An isoleucine on a β-strand stood out at this binding site, offering a hydrophobic foothold beside a group of loop residues. The target was a carbohydrate-binding domain-containing protein from Odoribacteraceae, and the binder was a nanobody of 122 residues. All structures and changes in binding came from computation, with nothing measured.

Target sequence: MDTIDIVKFPPYASNETLQALSYHLDRECNRITLKEINWPDRYPYRPATYFRMAYNEQYIFLKFDVYENEFRATEIRDCGHVWEDSCVELFLQLQDGDGYYNIEINAIGTILCAYGTGRKTRSLMPTEISTTILRDSTIKFNNENQNEAFYQWSLIIKFPHSAFFKHNFTPTSGSTIKGNIHKCGNKLPHPHFVTWHPILTEKPDFHRPEFFGTFIFK

Starting nanobody: EVQLVESGGGLVQPGGSLTLSCAASGSISSFHIMAWYRQAPGKKRELVAGIFIVGTKIYMDSVKGRFTISRDNAKNSVYLQMNSLRAEDTAVYYCAANVGGFSLKEESFDYWGQGTLVTVSS

Modelled complex:
């Protein structure tokens, strides 16, 4: 299955607290599992990562849920090196043949977002726009069994349509966009590169819009 | 020299409440993570709750919903509100902090308090 349905929420969702939005996403949205280990010989570790997405007239609503044995969260400055931490990503190409946004968020909610046509030559999201992104992070640590200790963390995000700073983004029911969803952690003891949609490259590379899957605004 | 000083421990009945406080003395800019650990007799020291400078909170499962961590960044202070206390919460509670830590593992904390005893007993 290489499509994701983006559920439409009523206008009141724009005013929900992030906690209420979390329950709303759980009730109404399919849970997407990131299952692709595209580079298993070198990077076999797959933290369990789940994703939910919805929209309305003002926002994209996002929830990530992650279960992993190792944890890192050091970057506190937006546009910092969040990919070195326990990190999730949403890459979105709004129009065919266009550039794409990389939205990268570490486990404590620090966001890096940029737009460009490839890994190089990207425009960073201005700080005044990144501050309009509402976000909340929760983290649990379970160490009751030392050999099976794990971290569980969740991110809830209200991402305003105006945060797509290279576009006048107005999604409509029935329209589609392309993208992918990732989990990484480049400075964790076991670096990993897990994706929703397959990436058929020799070495890890998330900046491959030719391998994006389809998102459908319902 | 940075020192962490805990206060607020004591004897309380089951179902009762206590507020623990920890204040940093000395000159330091800001802690990235502040946390409360506890050690019951005969057990290893375990994380109770942690809080990042940006406000993200972490709790062990057995205290979630009963304990609340908060911090005052201007004072480099951390607080633990403990409600609905149980006998198994009896322990010495330690304040811990780091400046550049990246993990909630015990070895990632550079500064530790001396501890404050909490006893939950009828």
């Amino acid at each position: 299955m290489d499509t994701i349905d983006i559920v439409k929420f009523p206008p009141y969702a724009s005013n929900e607290t992030l906690q209420a939005l979390s329950y709303h996403l759980d009730r109404e949205c399919n849970r997407i599992t990131l299952k692709e280990i595209n580079w298993p010989d070198r990077y076999p570790y797959r933290p369990a990562t789940y994703f939910r997405m919805a929209y309305n007239e003002q926002y994209i609503f996002l929830k990530f849920d992650v279960y992993e044995n190792e944890f890192r969260a050091t970057e506190i400055r937006d546009c910092g090196h969040v990919w070195e931490d326990s990190c999730v990503e949403l890459f979105l190409q709004l129009q065919d043949g266009d550039g794409y946004y990389n939205i990268e968020i570490n486990a404590i909610g620090t966001i890096l977002c940029a737009y460009g046509t490839g890994r190089k030559t990207r425009s960073l999201m201005p700080t005044e726009i990144s501050t309009t992104i509402l976000r909340d992070s929760t983290i649990k640590f379970n160490n009751e069994n030392q050999n099976e200790a794990f971290y569980q963390w969740s991110l809830i995000i209200k991402f305003p349509h105006s945060a797509f700073f290279k576009h006048n983004f107005t999604p409509t029911s029935g329209s589609t966009i392309k993208g992918n969803i990732h989990k990484c952690g480049n400075k964790l003891p076991h670096p990993h590169f897990v994706t929703w949609h397959p990436i058929l490259t020799e070495k890890p590379d998330f900046h491959r819009p030719e391998f994006f899957g389809t998102f459908i605004f319902k | 020299e940075v020192q962490l000083v805990e206060s607020g421990g004591g004897l309380v009945q089951p179902g009762g409440s206590l507020t623990l406080s920890c204040a940093a003395s000395g000159s330091i800019s800001s802690f990235h993570i502040m946390a409360w650990y506890r050690q019951a007799p005969g057990k290893k020291r375990e994380l109770v709750a942690g809080i990042f400078i940006v406000g993200t909170k972490i709790y062990m499962d057995s205290v979630k919903g009963r304990f609340t961590i908060s911090r005052d960044n201007a004072k480099n202070s951390v607080y633990l509100q403990m409600n609905s206390l149980r006998a198994e919460d009896t322990a010495v509670y330690y304040c811990a902090a780091n400046v550049g830590g990246f993990s909630l593992k015990e070895e990632s904390f550079d500064y530790w308090g001396q501890g404050t005893l909490v006893t939950v007993s009828s």

Residues were numbered sequentially along each chain, without an antibody scheme. The isoleucine was the target's I139. In the binder's CDR2, T56 lay against it and I108, and I58 against it and K140. Binder F52 met target F71, A73 and I108, while binder I53 and V54 covered target I76. The binder's H32 in CDR1 and F102 in CDR3 both hydrogen-bonded to the backbone of target A73. Each design was compared with its parent, the best design up to that point.

The I58A swap in CDR2 seemingly raised the predicted affinity far above that of the starting nanobody. Isoleucine had rested on target I139 and K140, whereas alanine sat against I139 and F141. New backbone-to-backbone hydrogen bonds appeared on either side, from binder K57 to target I139 and from binder Y59 to target I139 and F141. The smaller side chain probably let the two main chains come close enough to pair as β-strands do. This design became the parent.

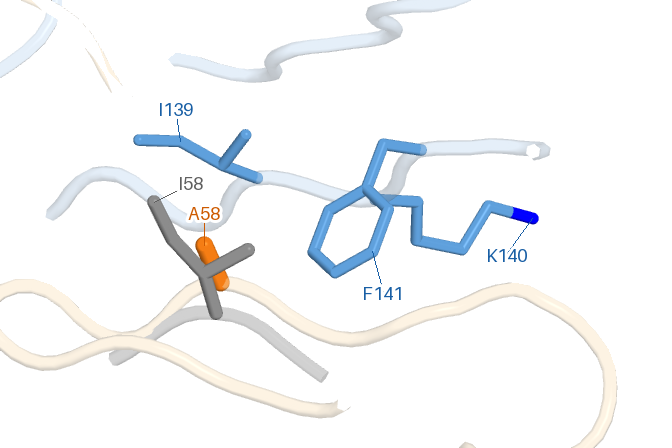
The I58A swap beside target I139, K140 and F141, with the old side chain gray, the new one orange and the target's residues blue. Here and below, any dashes link polar atoms that lie close in one sampled model; the discussion ignores those that don't recur across predictions.

With K57V in CDR2 and F102S in CDR3, predicted binding probably persisted about unchanged. Valine kept the backbone hydrogen bond to target I139. Serine lost the ring's contact with target T74, but still touched R72 and bonded to A73. Both hydrogen bonds used main-chain atoms, which may be why such different side chains were tolerated together. Neither swap was carried forward.

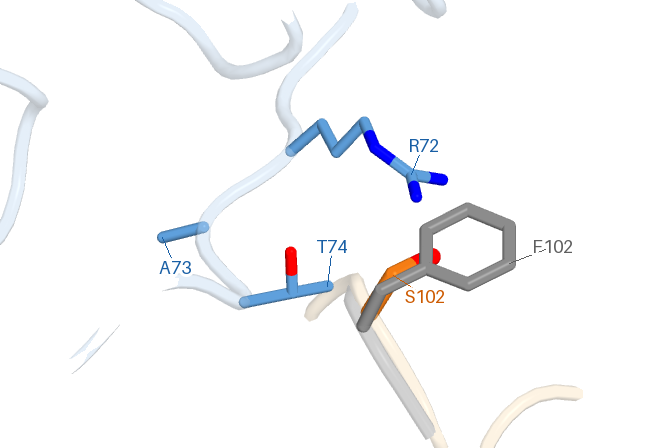
The F102S swap beside target R72, A73 and T74.

In the T56F design, the modelled bond with the target was far weaker than in the parent. This CDR2 threonine had nestled among target I108, S137 and I139, and with phenylalanine the binder could no longer be placed reliably. The ring was probably too large for that space, however well it matched the isoleucines in hydrophobicity. The parent was kept.

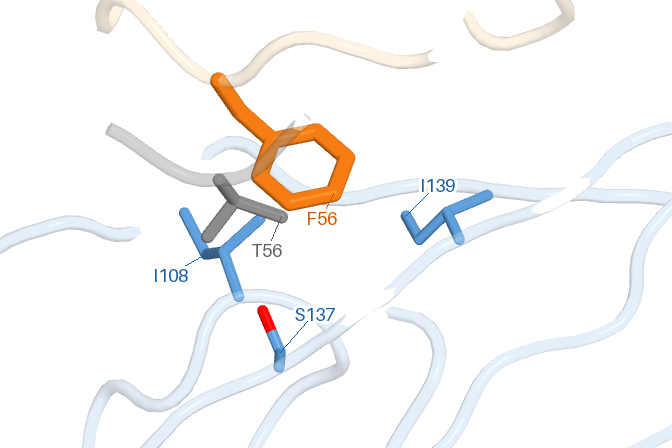
The T56F swap among target I108, S137 and I139.

Applied together, H32L in CDR1 and A58W in CDR2 were predicted to be severely detrimental to binding. In the parent, histidine bonded to the backbone of target A73 and touched T74, while alanine met target I139 and F141. The new design had no dependable binding geometry and was dropped. A leucine side chain cannot form a hydrogen bond, and tryptophan could have forced the paired strands apart, so either swap might have been responsible.

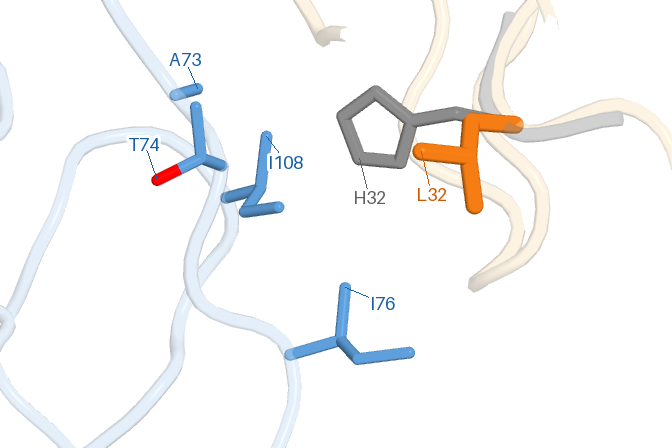
The H32L swap, laid onto the parent's pose, with target A73, T74, I76 and I108.

Taken alone, K57L gave a design that was expected to bind less tightly than the parent. The backbone at this CDR2 position still bonded to target I139, but elsewhere binder H32 lost its hydrogen bond to target A73, and binder F102 came away from target R72. Those losses suggested a small shift in how the binder sat, although the contacts did not show why leucine would cause one. Lysine stayed.

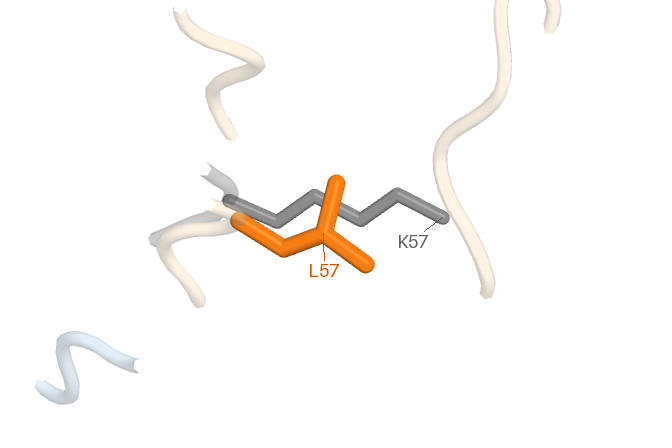
The K57L swap, with no target residue near enough to be drawn.

T56V in CDR2 and F102Y in CDR3 rendered the binder, by prediction, more potent at binding than the parent. Valine touched the same target residues as threonine, I108, S137 and I139. It has nearly the same shape, with a methyl in place of the hydroxyl, which plausibly suited the neighboring isoleucines. Tyrosine kept the backbone bond to target A73 and the contact with T74, but lost R72. The gain could not be assigned to either swap alone, and both passed into the new parent.

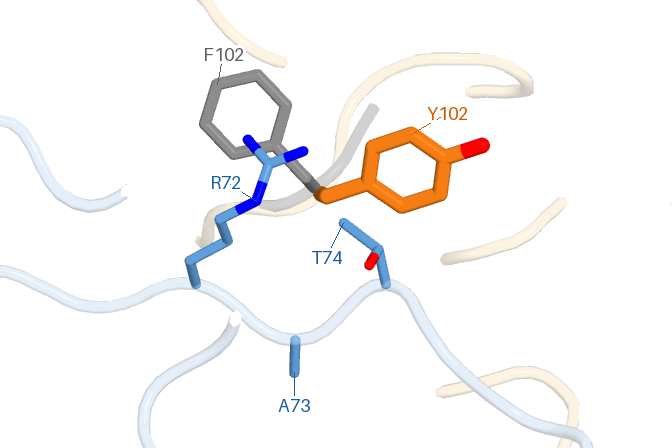
The F102Y swap next to target R72, A73 and T74.

With A58E in CDR2 and S103V in CDR3, the computed affinity seemed far lower than the parent's. Alanine had fitted against target I139 and F141, and serine had only grazed target F71. No trustworthy arrangement of the complex remained after the swaps. A long, charged glutamate would be costly to bury between hydrophobic residues, though valine may have contributed too. Both were discarded.

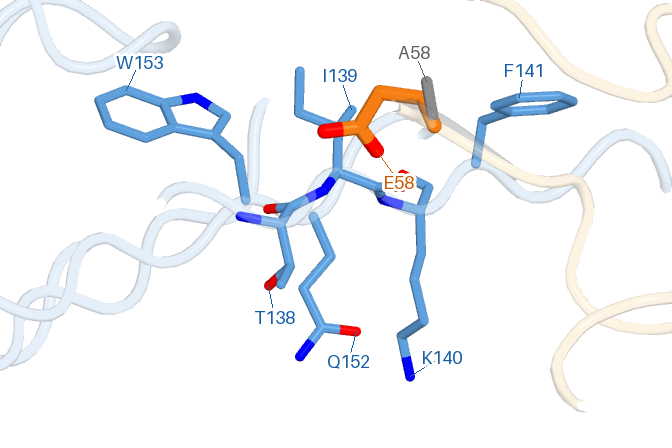
The A58E swap, laid onto the parent's pose, with target residues including I139, K140, F141 and W153.

For S103T on its own, binding probably deteriorated, according to the prediction. Threonine brushed target F71 as lightly as serine had, and binder F52 picked up a contact with target I139. These contacts did not explain the decline, and they showed that an added contact need not mean a better design. The parent stood.

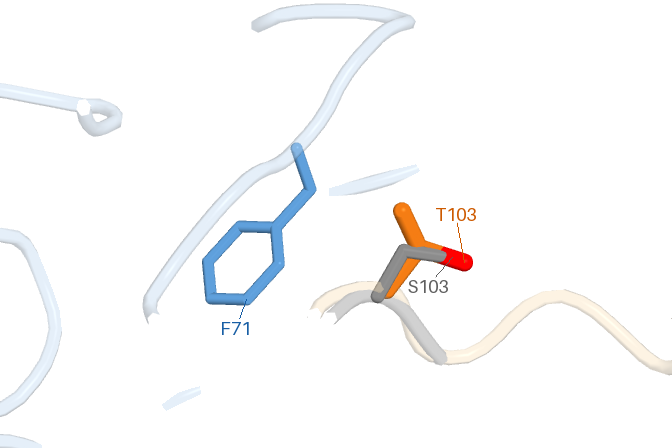
The S103T swap near target F71.

In the Y59F design, the predicted bond with the target was about as strong as in the parent. With either residue, this CDR2 position hydrogen-bonded through its backbone to target I139 and F141. The tyrosine hydroxyl therefore appeared to add little to the strand pairing. Tyrosine was retained.

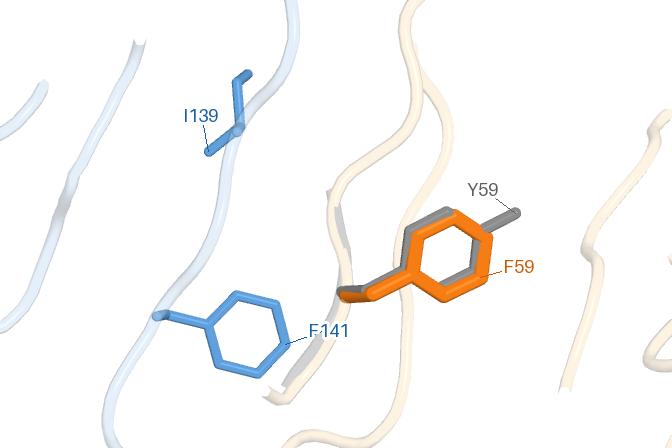
The Y59F swap alongside target I139 and F141.

Applied to CDR3 together, Y102G and S103T were predicted to be beneficial for binding. Glycine gave up the ring's contact with target T74 while preserving the backbone bond to A73, and position 103 still only skimmed target F71. Since S103T alone had been unfavorable in the same parent, the benefit pointed to glycine, either by itself or in combination with threonine. Its backbone freedom may have let the loop settle with less strain. This design became the parent.

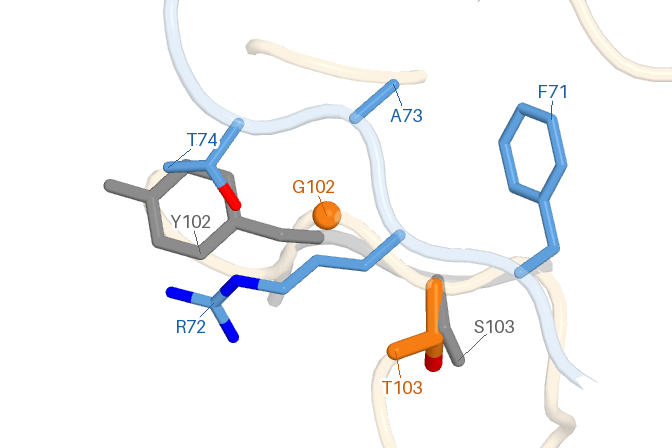
The Y102G and S103T swaps with target F71, R72, A73 and T74.

Taken as a pair, the CDR2 swaps F52W and K57A were expected to make the binder hold far less tightly than the parent. Phenylalanine had lain against target F71, A73 and I108, whereas tryptophan met I108 and I139, with the binder docked differently. Lysine, which in this parent made only glancing contact with target T138 and I139, gave way to an alanine that just reached target A73. The larger ring may have displaced the binder, but its effect was not separated from that of alanine. Neither swap was kept.

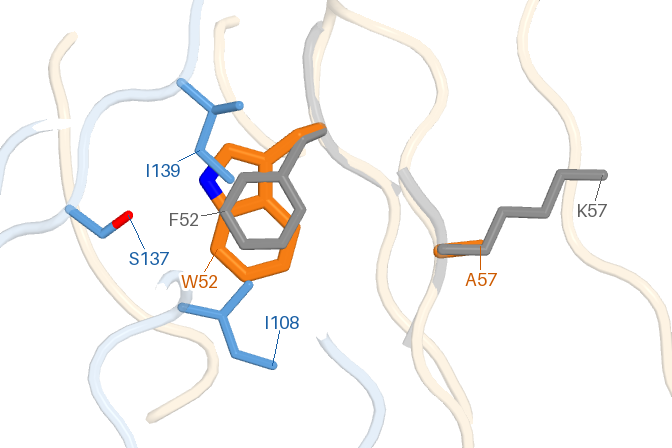
The F52W and K57A swaps, with the parent laid onto the new pose, beside target I108, S137 and I139.

A58Y in CDR2 and G102V in CDR3 seemingly left the predicted affinity far below the parent's. Alanine had contacted target I139 and F141, and glycine had bonded to target A73, but the new design found no convincing position on the target. Tyrosine probably crowded the paired strands, in line with the other designs that had a large residue at 58. The branched valine could also have restricted the CDR3 backbone. The parent was unchanged.

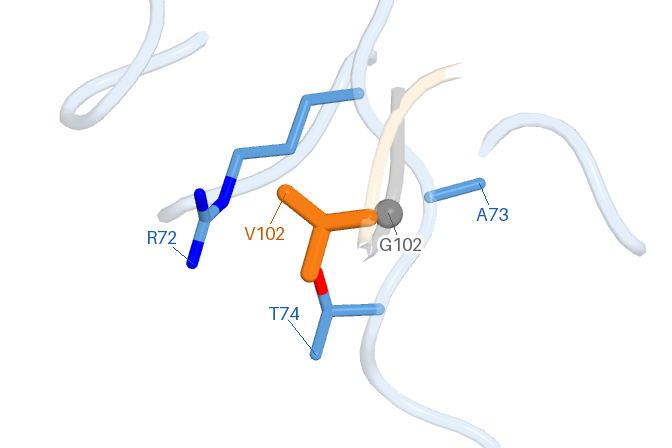
The G102V swap, laid onto the parent's pose, near target R72, A73 and T74.

For the CDR3 swaps G101H and G102F, modelled binding probably deteriorated, and by a wide margin. Position 101 made no lasting contact with the target as either residue. Phenylalanine kept the backbone bond to target A73 and added contact with T74, so the contacts offered no reason for the loss. Replacing adjacent glycines may have denied the loop a favorable shape. Both glycines stayed.

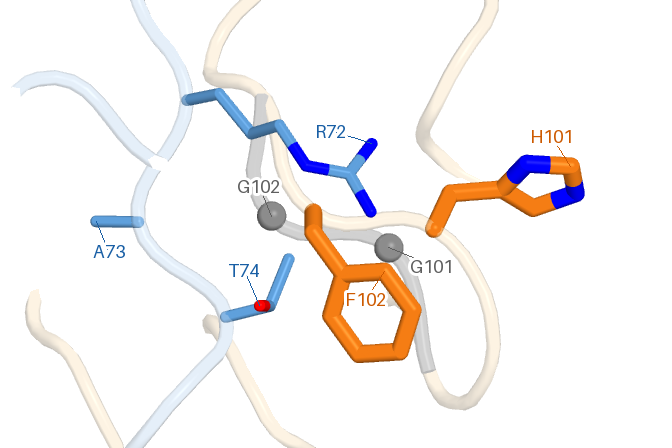
The G101H and G102F swaps with target R72, A73 and T74.

With K57L in CDR2 and L104I in CDR3, the computed bond with the target was far weaker than in the parent. Lysine had lightly touched target T138 and I139, while L104 had leaned on the rings of target F71 and Y151. After the swaps, the binder's placement was too uncertain to read contacts from. Isoleucine branches closer to the backbone and might have fitted those rings poorly, but K57L had already been unfavorable in an earlier parent. The design was set aside.

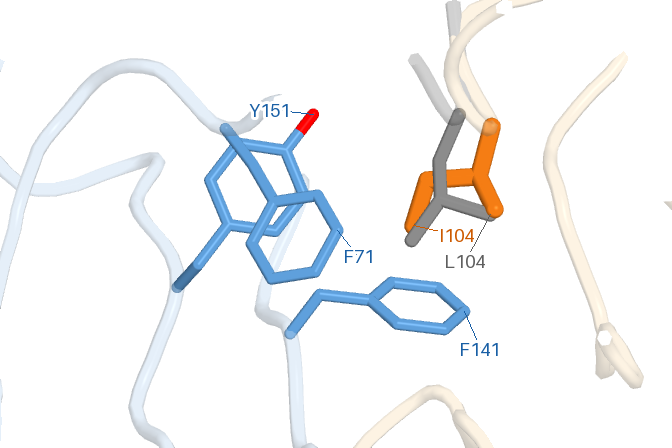
The L104I swap, laid onto the parent's pose, with target F71, F141 and Y151.

Applied to this binder, F52R in CDR2 and G102S in CDR3 were predicted to be highly detrimental to binding. The parent had a ring against target F71, A73 and I108 and a backbone bond from glycine to A73, whereas this design yielded no reliable complex. Arginine would have brought a charge into a hydrophobic patch. It seemed the likelier cause, since serine at 102 had been tolerated earlier, although in a different background. Neither swap was adopted.

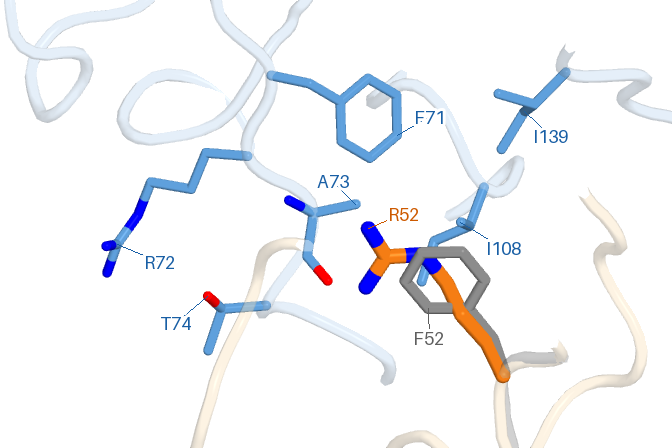
The F52R swap, laid onto the parent's pose, with target residues including F71, A73, I108 and I139.

The CDR2 swaps F52L and V56Y appeared to render the binder far less potent than the parent in predicted binding. Both original residues had touched target I108, with phenylalanine also covering F71 and A73, and valine S137 and I139. The altered binder had no well-defined seat. Tyrosine probably overfilled position 56, echoing T56F, and leucine may have covered less of the patch at 52. The parent remained.

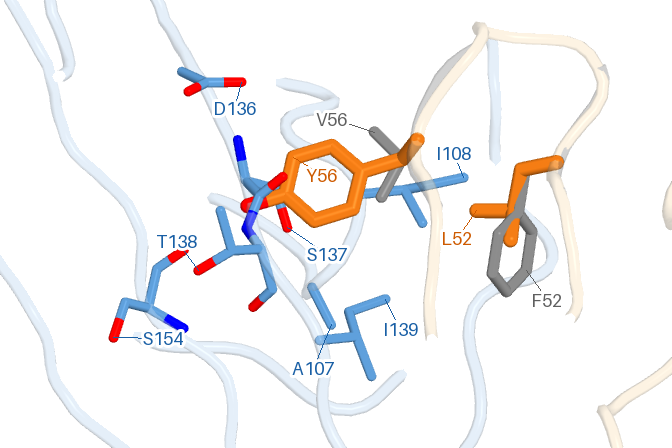
The F52L and V56Y swaps, laid onto the parent's pose, with target residues including I108, S137 and I139.

The V56L design's computed affinity was seemingly far lower than the parent's. Valine had fitted among target I108, S137 and I139, but with leucine no credible docking emerged. Leucine is also hydrophobic and only one carbon larger, so this single swap suggested a strict limit on size or shape at this CDR2 position. Valine was kept.

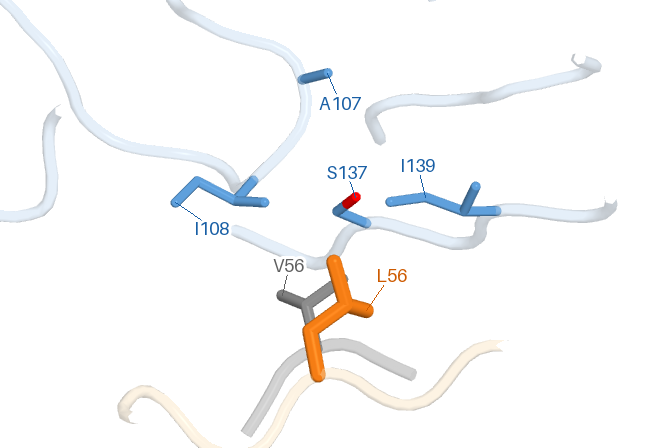
The V56L swap among target A107, I108, S137 and I139.

With V54T and K57P in CDR2, predicted binding probably stayed about the same. Threonine held valine's contact with target I76 but lost that with I108. Proline faintly touched target I139, where lysine had brushed both T138 and I139. Proline has no backbone NH to donate, so its tolerance suggested that this parent did not depend on such a donor at 57. The swaps were not carried forward.

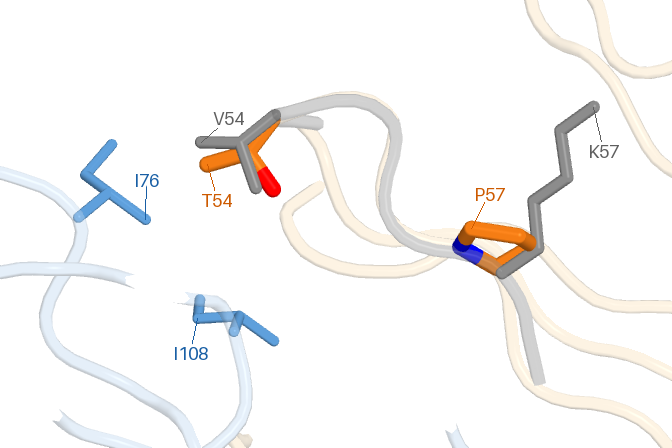
The V54T and K57P swaps with target I76 and I108.

The best design overall was the one produced by Y102G and S103T. It differed from the start by I58A, T56V, F102G and S103T, and it was predicted to bind far better, with a confidently modelled interface.

Final nanobody: EVQLVESGGGLVQPGGSLTLSCAASGSISSFHIMAWYRQAPGKKRELVAGIFIVGVKAYMDSVKGRFTISRDNAKNSVYLQMNSLRAEDTAVYYCAANVGGGTLKEESFDYWGQGTLVTVSS

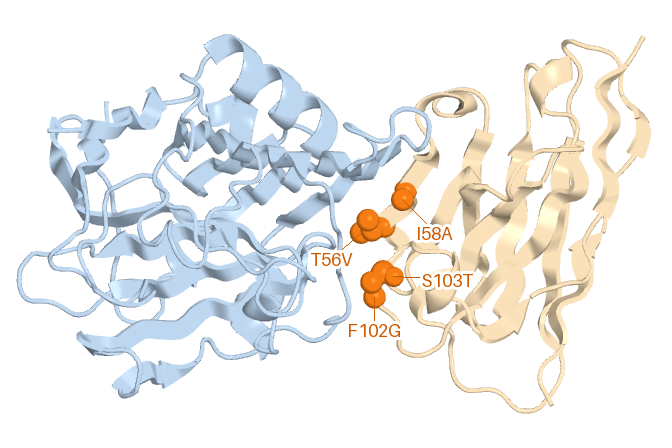
The whole final complex, with the target pale blue, the binder pale orange and the side chains that differ from the start as orange spheres.

The predictions favored a binder that laid its backbone along the target's strand, with binder Y59 bonding to target I139 and F141, and framework D61 to F141. The binder's framework added L47 and M60 against target F141, and K64 against target K140. This close approach went with a very small residue, alanine, at binder position 58 and a compact, β-branched one at 56, valine in the best design. Beside the strand, the favored binder kept phenylalanine at 52 over target F71, A73 and I108, I53 and V54 over target I76, and leucine at 104 against target F71 and Y151. Target A73 was held by binder H32 and by the backbone at 102, where glycine did best when paired with T103.

Binder positions 54, 57 and 59 tolerated some swaps without predicted gain. The predictions argued against leucine or an aromatic ring at 56, leucine at 57, and threonine at 103 next to Y102. On the less direct evidence of paired swaps, they also disfavored bulk or charge at 58, replacing F52, and putting large side chains at both 101 and 102.